Interviewer: The target is a GAF domain-containing protein from Pseudomonadota.

Target sequence: MPQNEAERIQVLHSLLMLDTPAETRFDNLTRVAATFFRVPIALVTLVDSRRQWFKSACGVPMGETPREVSFCGHAILQDDVMVVEDALDDQRFFDNPYVTGAPGVRFYAGAPLKVGTGAAVGTLCLIDCQPRRLQSFELEMLADLAKLVAVELQRAAPLQTGEAQRAP

Starting binder: MKEVIKLEYQLYAIVQRMNDAAFELEKLEKKIKKDPKNKEYRKRFNEAMILLKELFLEFRAKFKEYREEVKKYEKKRRN

Here is the predicted structure of the unmutated complex.
């Protein structure tokens, strides 16, 4: 597991993405994720020192939540996609306020967003209010989408789609 | 570097097509909710889901090419 939280936070802050307006390049990826995986909620989250901030949110309002109650705060501690098939059966989350109260979270899958030399600054995640299992190809898809999100986080401005269409 | 950028543009073209399919599915879901016995809406929904899955396979193949090209570029930069 990454042990240098201070370094992780420095990398996150260097991206200059916290507290910025919503951007289509991320919203397209959360929409694709929500639709392909058939979940009501997909997020691009950035995990700051005390909060989880939403760079993109599909199915819920933009905003933030405290880090200590976030699923993503746990997901960034591992290299692979973290899957919680049913939060009511998980010792970390069974009494979580988003599980016992609204929206009634049951399923979570979070793929870490690795930037720079491997700092996990946040997640691309899926949330459902029903228990769920993911097949291996679904895990691979989520991980690949997360890698693309990580590429965009490291880019100061989005690629120009008009220029892409005209380029050889 | 030029190849990496070209592959990125190709990836985002695929993502845009996936996003278009996702919008179509969203619209069809609303129509099915209002008229759940309409076989035409369900047929169109199934067709759009098939397209989205095909685009997913195309995305995965292109992303593999992208990753390999990025590795080559990073190697050249360090040497």
């Amino acid at each position: 597991m990454p042990q240098n939280e201070a370094e992780r936070i420095q990398v996150l802050h260097s991206l200059l993405m916290l507290d910025t307006p919503a951007e289509t390049r991320f919203d397209n990826l959360t929409r694709v994720a929500a639709t392909f995986f058939r979940v009501p909620i997909a997020l691009v989250t950035l995990v700051d020192s005390r909060r989880q901030w939403f760079k993109s949110a599909c199915g819920v309002p933009m905003g933030e939540t405290p880090r200590e109650v976030s699923f993503c705060g746990h997901a960034i501690l591992q290299d692979d996609v973290m899957v919680v098939e049913d939060a009511l059966d998980d010792q970390r989350f069974f009494d979580n306020p988003y599980v016992t109260g609204a929206p009634g979270v049951r399923f979570y899958a979070g793929a870490p967003l690795k930037v720079g030399t491997g700092a996990a600054v946040g997640t691309l995640c899926l949330i459902d209010c029903q228990p769920r299992r993911l097949q291996s190809f679904e895990l691979e898809m989520l991980a690949d989408l997360a890698k693309l999100v990580a590429v965009e986080l490291q880019r100061a401005a989005p690629l120009q789609t008009g220029e892409a269409q005209r380029a050889p | 570097m030029k190849e990496v950028i070209k592959l990125e543009y190709q990836l985002y073209a695929i993502v845009q097509r996936m996003n278009d399919a996702a919008f179509e599915l969203e619209k069809l879901e609303k129509k099915i909710k209002k008229d759940p016995k309409n076989k035409e809406y369900r047929k169109r929904f199934n067709e759009a889901m098939i397209l989205l899955k095909e685009l997913f396979l195309e995305f995965r193949a292109k992303f593999k090419e992208y990753r390999e090209e990025v590795k080559k570029y990073e190697k050249k930069r360090r040497n």

Designer: All the structures and binding effects here are computed, with none measured.

Interviewer: What happens with Glu26→Gln and Met49→Tyr in the binder?

Designer: The variant is predicted to bind more tightly and becomes the baseline. Neither old side chain has a steady contact. Gln26, on the first helix, now rests against the target's Arg31, while Tyr49, on the second, packs on the target's Phe36 and hydrogen-bonds to its backbone. Either could account for the gain, which comes despite binder Tyr9 losing contact with target Leu159.

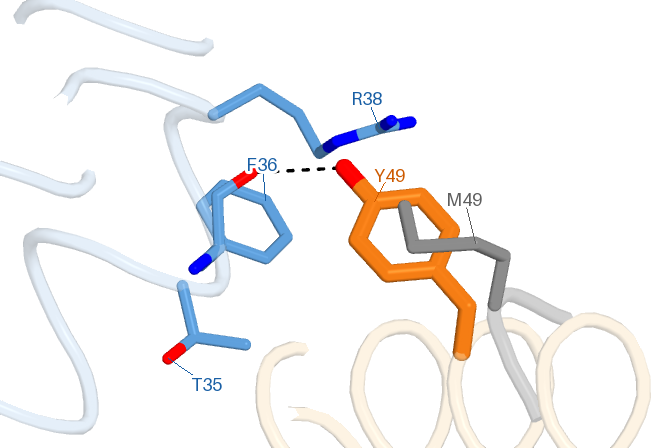
Met49→Tyr beside target Thr35, Phe36 and Arg38, with the old side chain gray, the new one orange and target residues blue. Each close-up shows one of several predicted models, with close polar atoms joined by dashes; a bond that most other predictions lack is treated as absent in the text.

Interviewer: How about Tyr9→Ser with Leu25→Lys?

Designer: Predicted binding is much weaker, so the baseline stays. Tyr9 only grazes the target's Gln160, and serine has no steady partner. Lys25 keeps leucine's contact with target Thr35 but brings a positive charge near target Arg38. Repulsion is plausible, though the substitutions aren't tested separately.

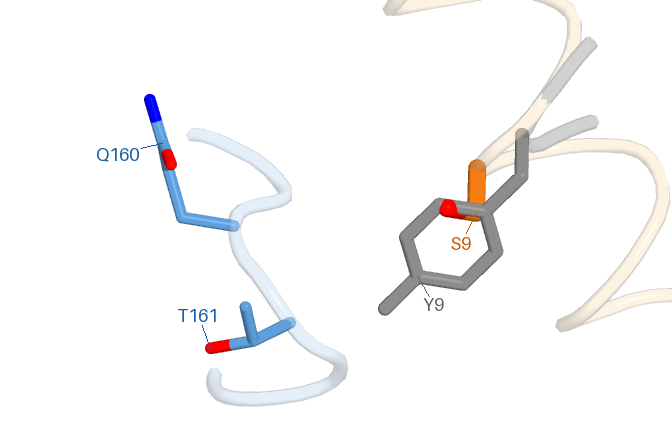
Tyr9→Ser near target Gln160 and Thr161.

Interviewer: And Asn19→Arg by itself?

Designer: It is predicted to bind much more weakly and is dropped. Asn19 hydrogen-bonds to the target's Asn28 and Arg31. Arginine keeps the Asn28 bond but replaces the other with two positive charges close together, which probably explains the loss.

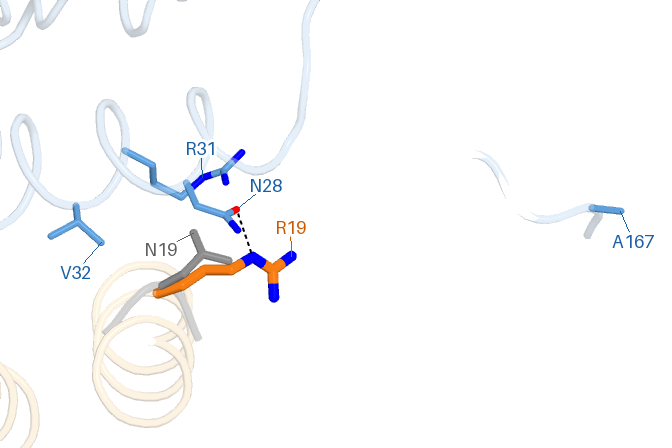
Asn19→Arg with target Asn28, Arg31 and Val32.

Interviewer: What do Val15→Ala and Leu52→Met do?

Designer: The pair is predicted to bind much more weakly, and neither is kept. In the baseline, Val15 brushes the target's Leu29 and Leu148, and Leu52 lies against its Phe36. The variant can't be placed on the target with confidence, so there are no reliable new contacts to explain the result.

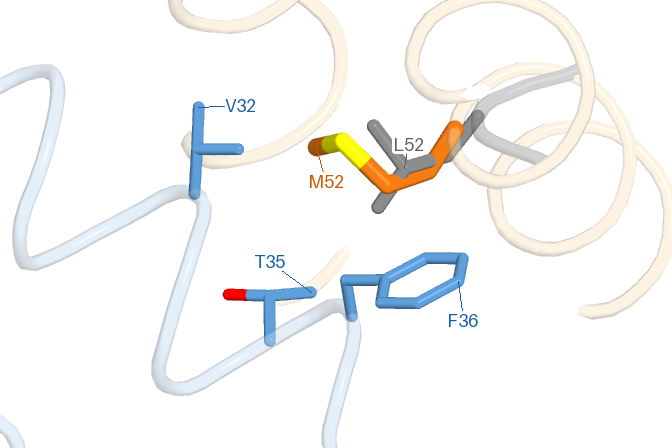
Leu52→Met, overlaid on the earlier design's pose, near target Val32, Thr35 and Phe36.

Interviewer: Suppose we combine Ala22→Lys, Phe56→Tyr and Arg60→Leu.

Designer: Binding is expected to be far weaker, and the baseline holds. The variant's position on the target is uncertain, so I can only reason from the old contacts. Ala22 nestles against target Arg31, Val32 and Thr35, where lysine may not fit. Phe56 meets the target's nonpolar Phe36, Met141 and Leu145, an awkward setting for a hydroxyl. Leucine can't reproduce Arg60's salt bridges to target Glu140 and Asp144. Any of these could matter.

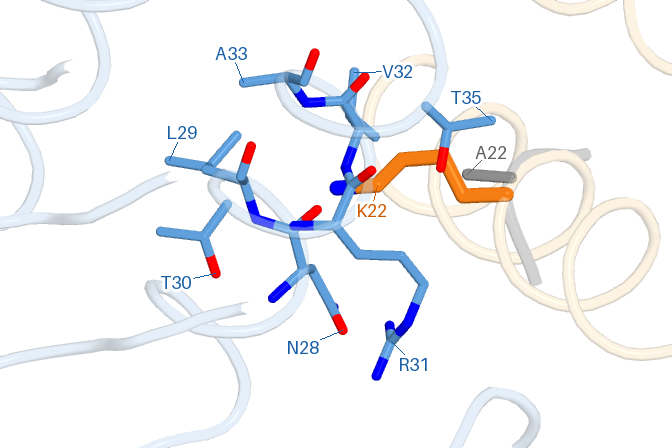
Ala22→Lys, overlaid on the earlier design's pose, among target Arg31, Val32 and Thr35.

Interviewer: What about Asp20→Ile with Ala22→Ser?

Designer: This variant is predicted to bind more weakly and is set aside. Binder position 20 has no steady contact before or after. Ser22 still touches the target's Arg31 and Thr35 but loses Val32. That spot may prefer alanine's nonpolar methyl group, although Ile20 could contribute indirectly.

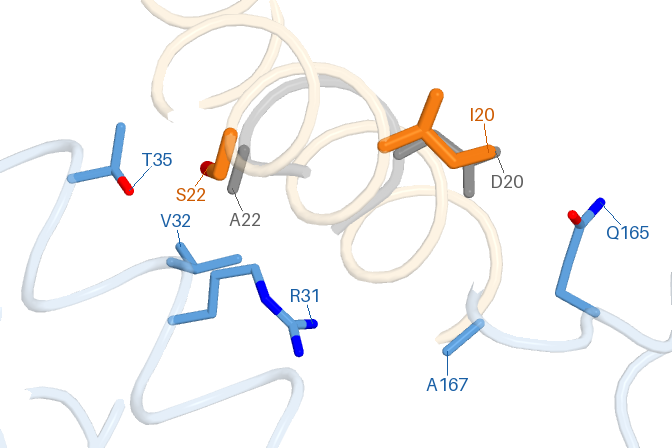
Ala22→Ser and Asp20→Ile, with target Arg31, Val32 and Thr35.

Interviewer: How does Phe23→Ile fare?

Designer: It is predicted to bind much more tightly, making it the new baseline. Both side chains pack on the target's Arg31, so the contacts don't explain the gain. The smaller, branched isoleucine may simply fit better beside that arginine.

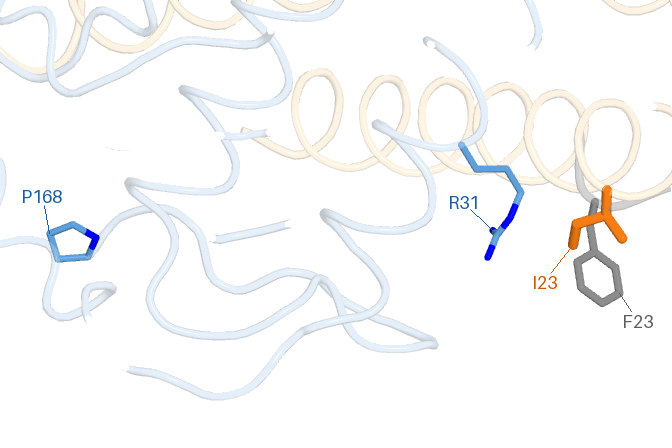
Phe23→Ile next to target Arg31.

Interviewer: Then take Asn19→Asp, Phe45→Tyr and Lys53→Phe.

Designer: Together they give tighter predicted binding, and all three enter the baseline. Asp19 stays against the target's Asn28 and trades asparagine's hydrogen bonds for a salt bridge with target Arg31. Phe53 keeps lysine's contact with target Phe36 and also reaches Met141, which binder Leu57 now touches too. Tyr45 has less contact with target Arg38 than phenylalanine does. The charge pair and the added nonpolar packing both look helpful, but I can't divide the credit.

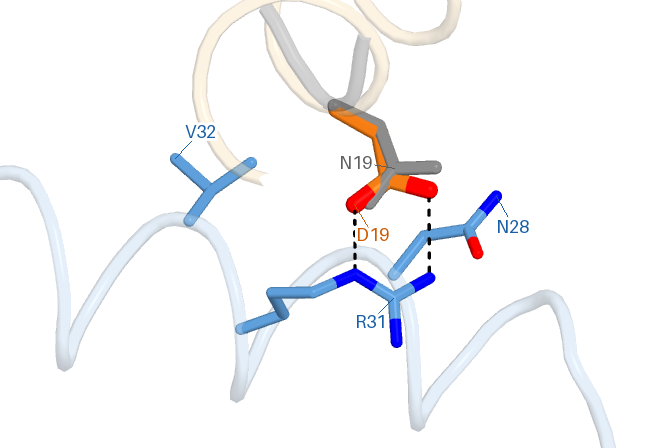
Asn19→Asp with target Asn28, Arg31 and Val32.

Interviewer: What comes of Phe56→Trp and Tyr66→Met?

Designer: The variant is predicted to bind far more weakly, so it goes no further. Trp56 retains the target's Met141 but gives up Phe36 and Leu145 for Glu140. Binder Leu57 and Arg60 also come off Met141, though Phe53 picks up target Phe137. Tryptophan may be too bulky for this patch. Met66 meanwhile loses tyrosine's faint contacts with target Val151 and Arg155.

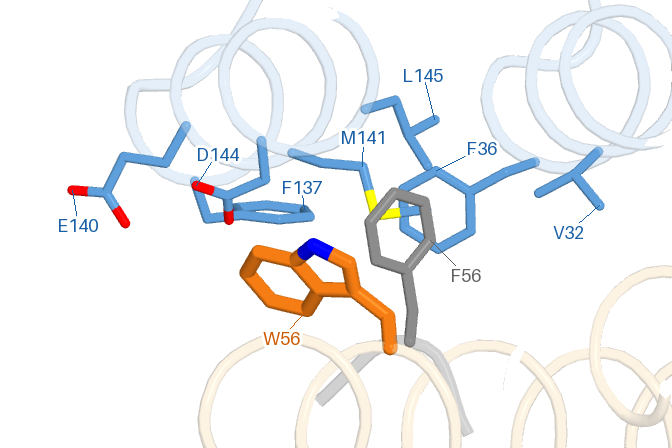
Phe56→Trp among target Phe36, Glu140, Met141 and Leu145.

Interviewer: And Glu8→Val, Tyr12→Trp and Asp19→His together?

Designer: Much weaker binding is predicted, leaving the baseline unchanged. Val8 touches the target's Leu159 in place of glutamate's salt bridge to Arg155. Trp12 extends its packing to target Arg25 and Leu29, and still hydrogen-bonds to Glu152, but no longer to Arg155. His19 hydrogen-bonds to target Asn28 and Arg31 without aspartate's salt bridge. The added contacts apparently can't make up for the lost polar pairings.

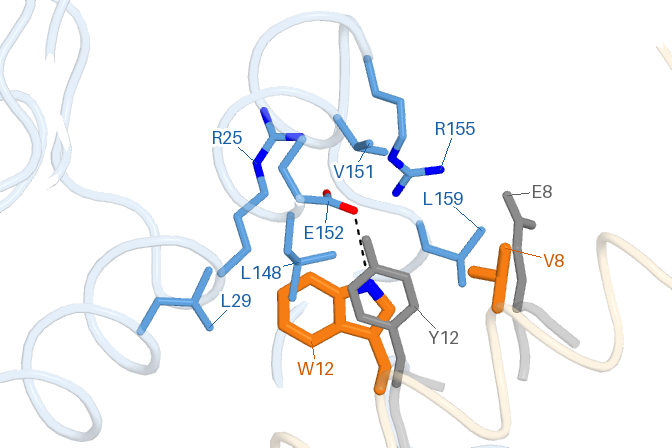
Tyr12→Trp and Glu8→Val near target Leu148, Glu152, Arg155 and Leu159.

Interviewer: What is the effect of Tyr12→Arg, Tyr49→Met and Phe59→Tyr?

Designer: They are predicted to bind much more weakly as a set, and none is retained. Arg12 forms a salt bridge with the target's Glu152, but sits near the like-charged Arg155 and gives up tyrosine's packing on Leu148 and Leu159. Met49 loses the hold on target Phe36 and Arg38. Tyr59 gains a hydrogen bond to the backbone of target Asp144 while losing Leu145. Each substitution sacrifices nonpolar contact, so the cost may be shared.

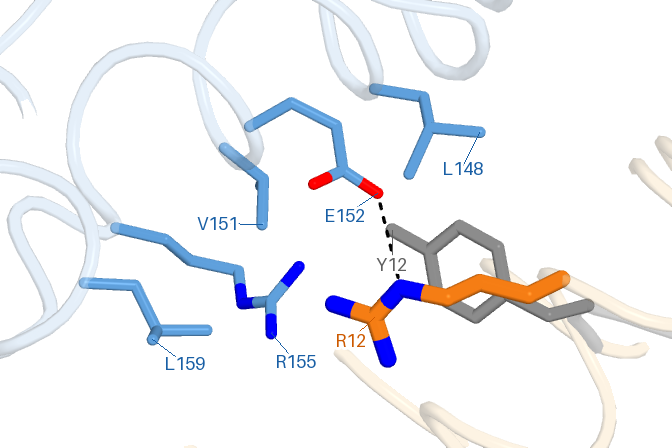
Tyr12→Arg with target Leu148, Glu152, Arg155 and Leu159.

Interviewer: How about Val15→Leu, Ala22→Glu and Leu52→Phe?

Designer: Predicted binding is far weaker, with no dependable bound arrangement, and the baseline stands. Each side chain grows, including those that sit against the target's Val32 and Phe36. Crowding could outweigh any attraction between Glu22 and target Arg31, but that is a guess.

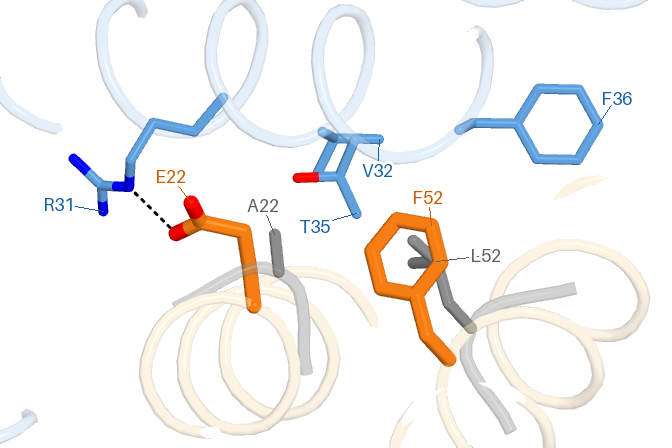
Ala22→Glu and Leu52→Phe near target Arg31, Val32, Thr35 and Phe36.

Interviewer: What do Tyr45→Glu and Leu52→Lys give?

Designer: A variant that is predicted to bind more weakly and isn't kept. Glu45 loses tyrosine's light touch on the target's Arg38. Lys52 still packs on target Phe36 and adds a hydrogen bond to the Thr35 backbone, but places its positive charge near Arg38. Although some packing appears along the binder's first helix, Tyr49 loses Phe36 and Ala22 loses Val32. Repulsion and these shifts may both contribute.

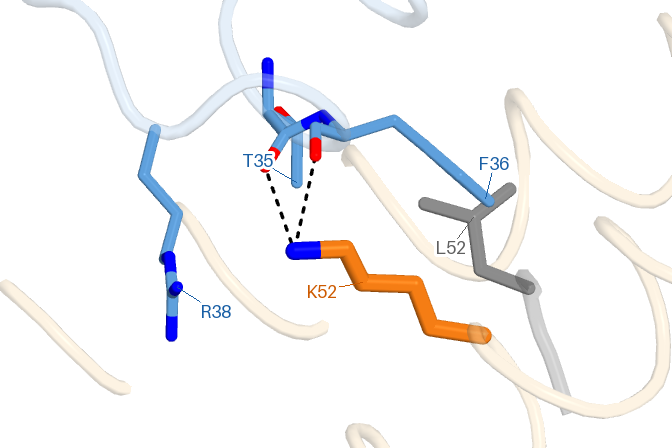
Leu52→Lys beside target Thr35, Phe36 and Arg38.

Interviewer: And Glu54→Asp alone?

Designer: It is predicted to bind about as tightly as the baseline, which stays in place. Neither residue has a steady target contact, and the charge is preserved. Binder Phe53 gains a contact with target Phe137, to no clear effect.

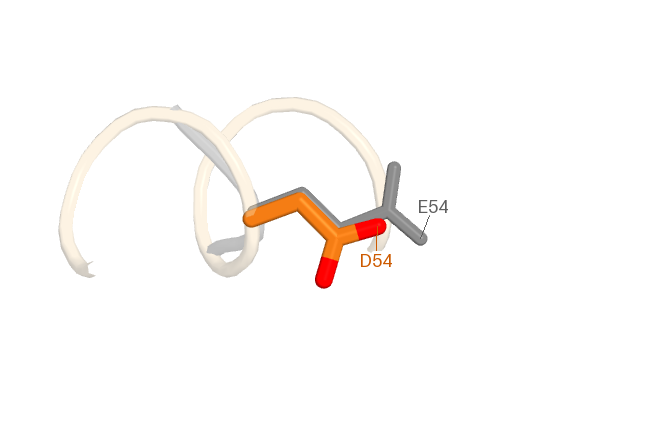
Glu54→Asp, with no target residue close enough to show.

Interviewer: What happens with Asp19→Gln, Tyr49→Met and Phe53→Met?

Designer: This combination is predicted to bind much more weakly and is discarded. Gln19 hydrogen-bonds to the target's Asn28 but has no salt bridge to Arg31. Met49 loses target Phe36 and only skims Thr35 and Arg38. Met53 keeps Phe36 but, like binder Leu57, loses target Met141. These changes undo interactions that arrive with earlier gains, which supports their value as a group.

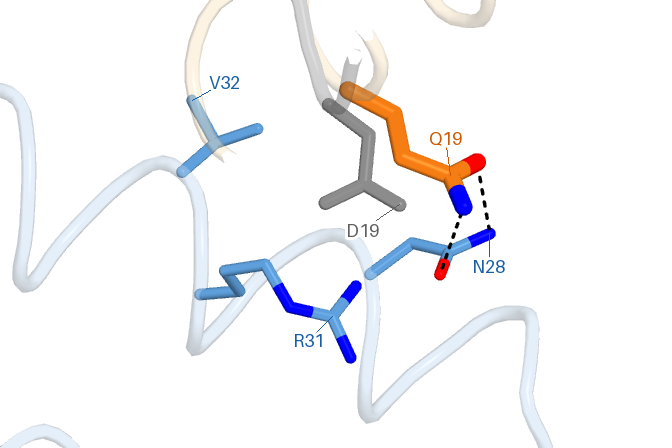
Asp19→Gln with target Asn28, Arg31 and Val32.

Interviewer: What does Glu8→Tyr do?

Designer: Predicted binding is essentially unchanged, so the baseline keeps Glu8. The salt bridge with the target's Arg155 disappears, but tyrosine packs on Arg155 and Glu152 and hydrogen-bonds to the latter. Binder Leu57 also loses target Met141. The salt bridge thus seems replaceable when other contacts compensate.

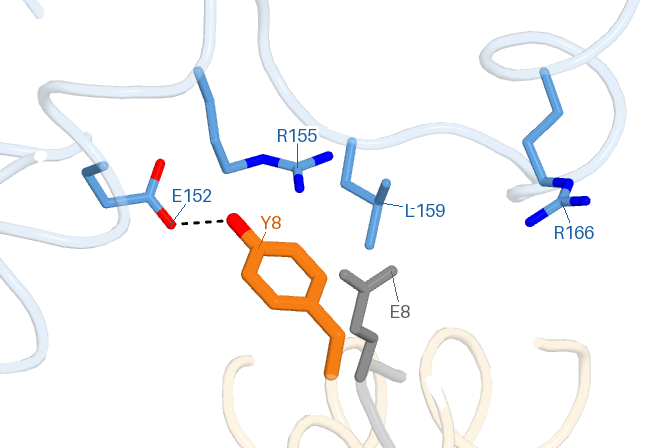
Glu8→Tyr near target Glu152, Arg155 and Leu159.

Interviewer: And Glu8→Ile with Asp19→Gln?

Designer: The pair is predicted to bind far more weakly, and the baseline remains. Ile8 touches the target's Leu159 instead of pairing with Arg155. Gln19 hydrogen-bonds to target Asn28 and packs on Arg31 without a salt bridge, and binder Ile23 slips off Arg31. Losing both charge pairs is a likely cause, though I can't separate their effects.

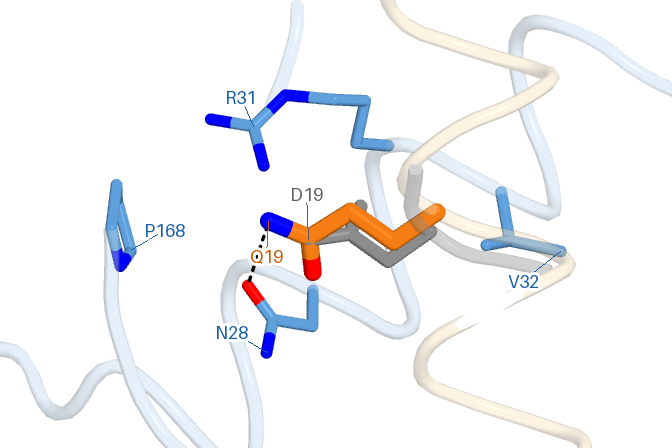
Asp19→Gln beside target Asn28, Arg31 and Val32.

Interviewer: Which design comes out best overall?

Designer: The one carrying Asn19→Asp, Phe23→Ile, Glu26→Gln, Phe45→Tyr, Met49→Tyr and Lys53→Phe. It is predicted to bind much more tightly than the starting binder, with a confidently modelled interface.

Final binder: MKEVIKLEYQLYAIVQRMDDAAIELQKLEKKIKKDPKNKEYRKRYNEAYILLFELFLEFRAKFKEYREEVKKYEKKRRN

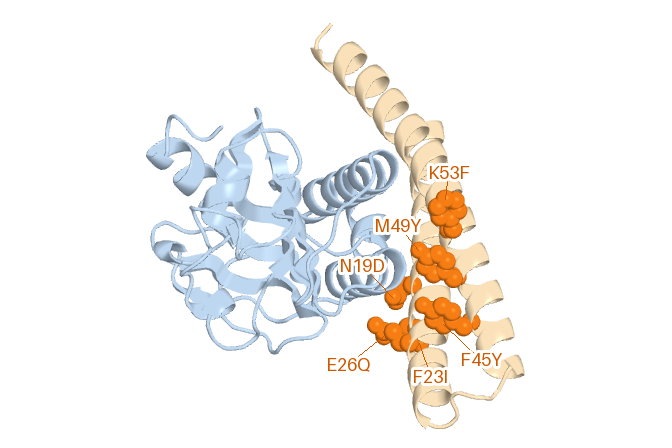
The whole final complex, with the target pale blue, the binder pale orange and side chains that differ from the start as orange spheres.

Interviewer: So what does this target want from a binder?

Designer: The predictions favor nonpolar packing bordered by complementary charges. On the binder's second helix, Leu52, Phe53, Phe56, Phe59 and Phe63 cover the target's Phe36, Met141, Leu145 and Leu148. Tyr49 adds a ring and a hydrogen bond at Phe36, and Arg60 pairs with target Glu140 and Asp144.

On the first helix, they favor an acid at 19, isoleucine over phenylalanine at 23, and a small alanine at 22, all around the target's Arg31, with Gln26 reaching Arg31 and Thr35. Tyr12 supplies both packing and hydrogen bonds near target Glu152 and Arg155, where position 8 accepts glutamate or tyrosine.

They disfavor positive charge near the target's Arg31, and probably near Arg38 and Arg155. Variants with larger side chains at binder positions 22 or 56, valine or isoleucine at 8, or a return to methionine at 49 also fare poorly. Those warnings are less certain, because each comes from combined substitutions.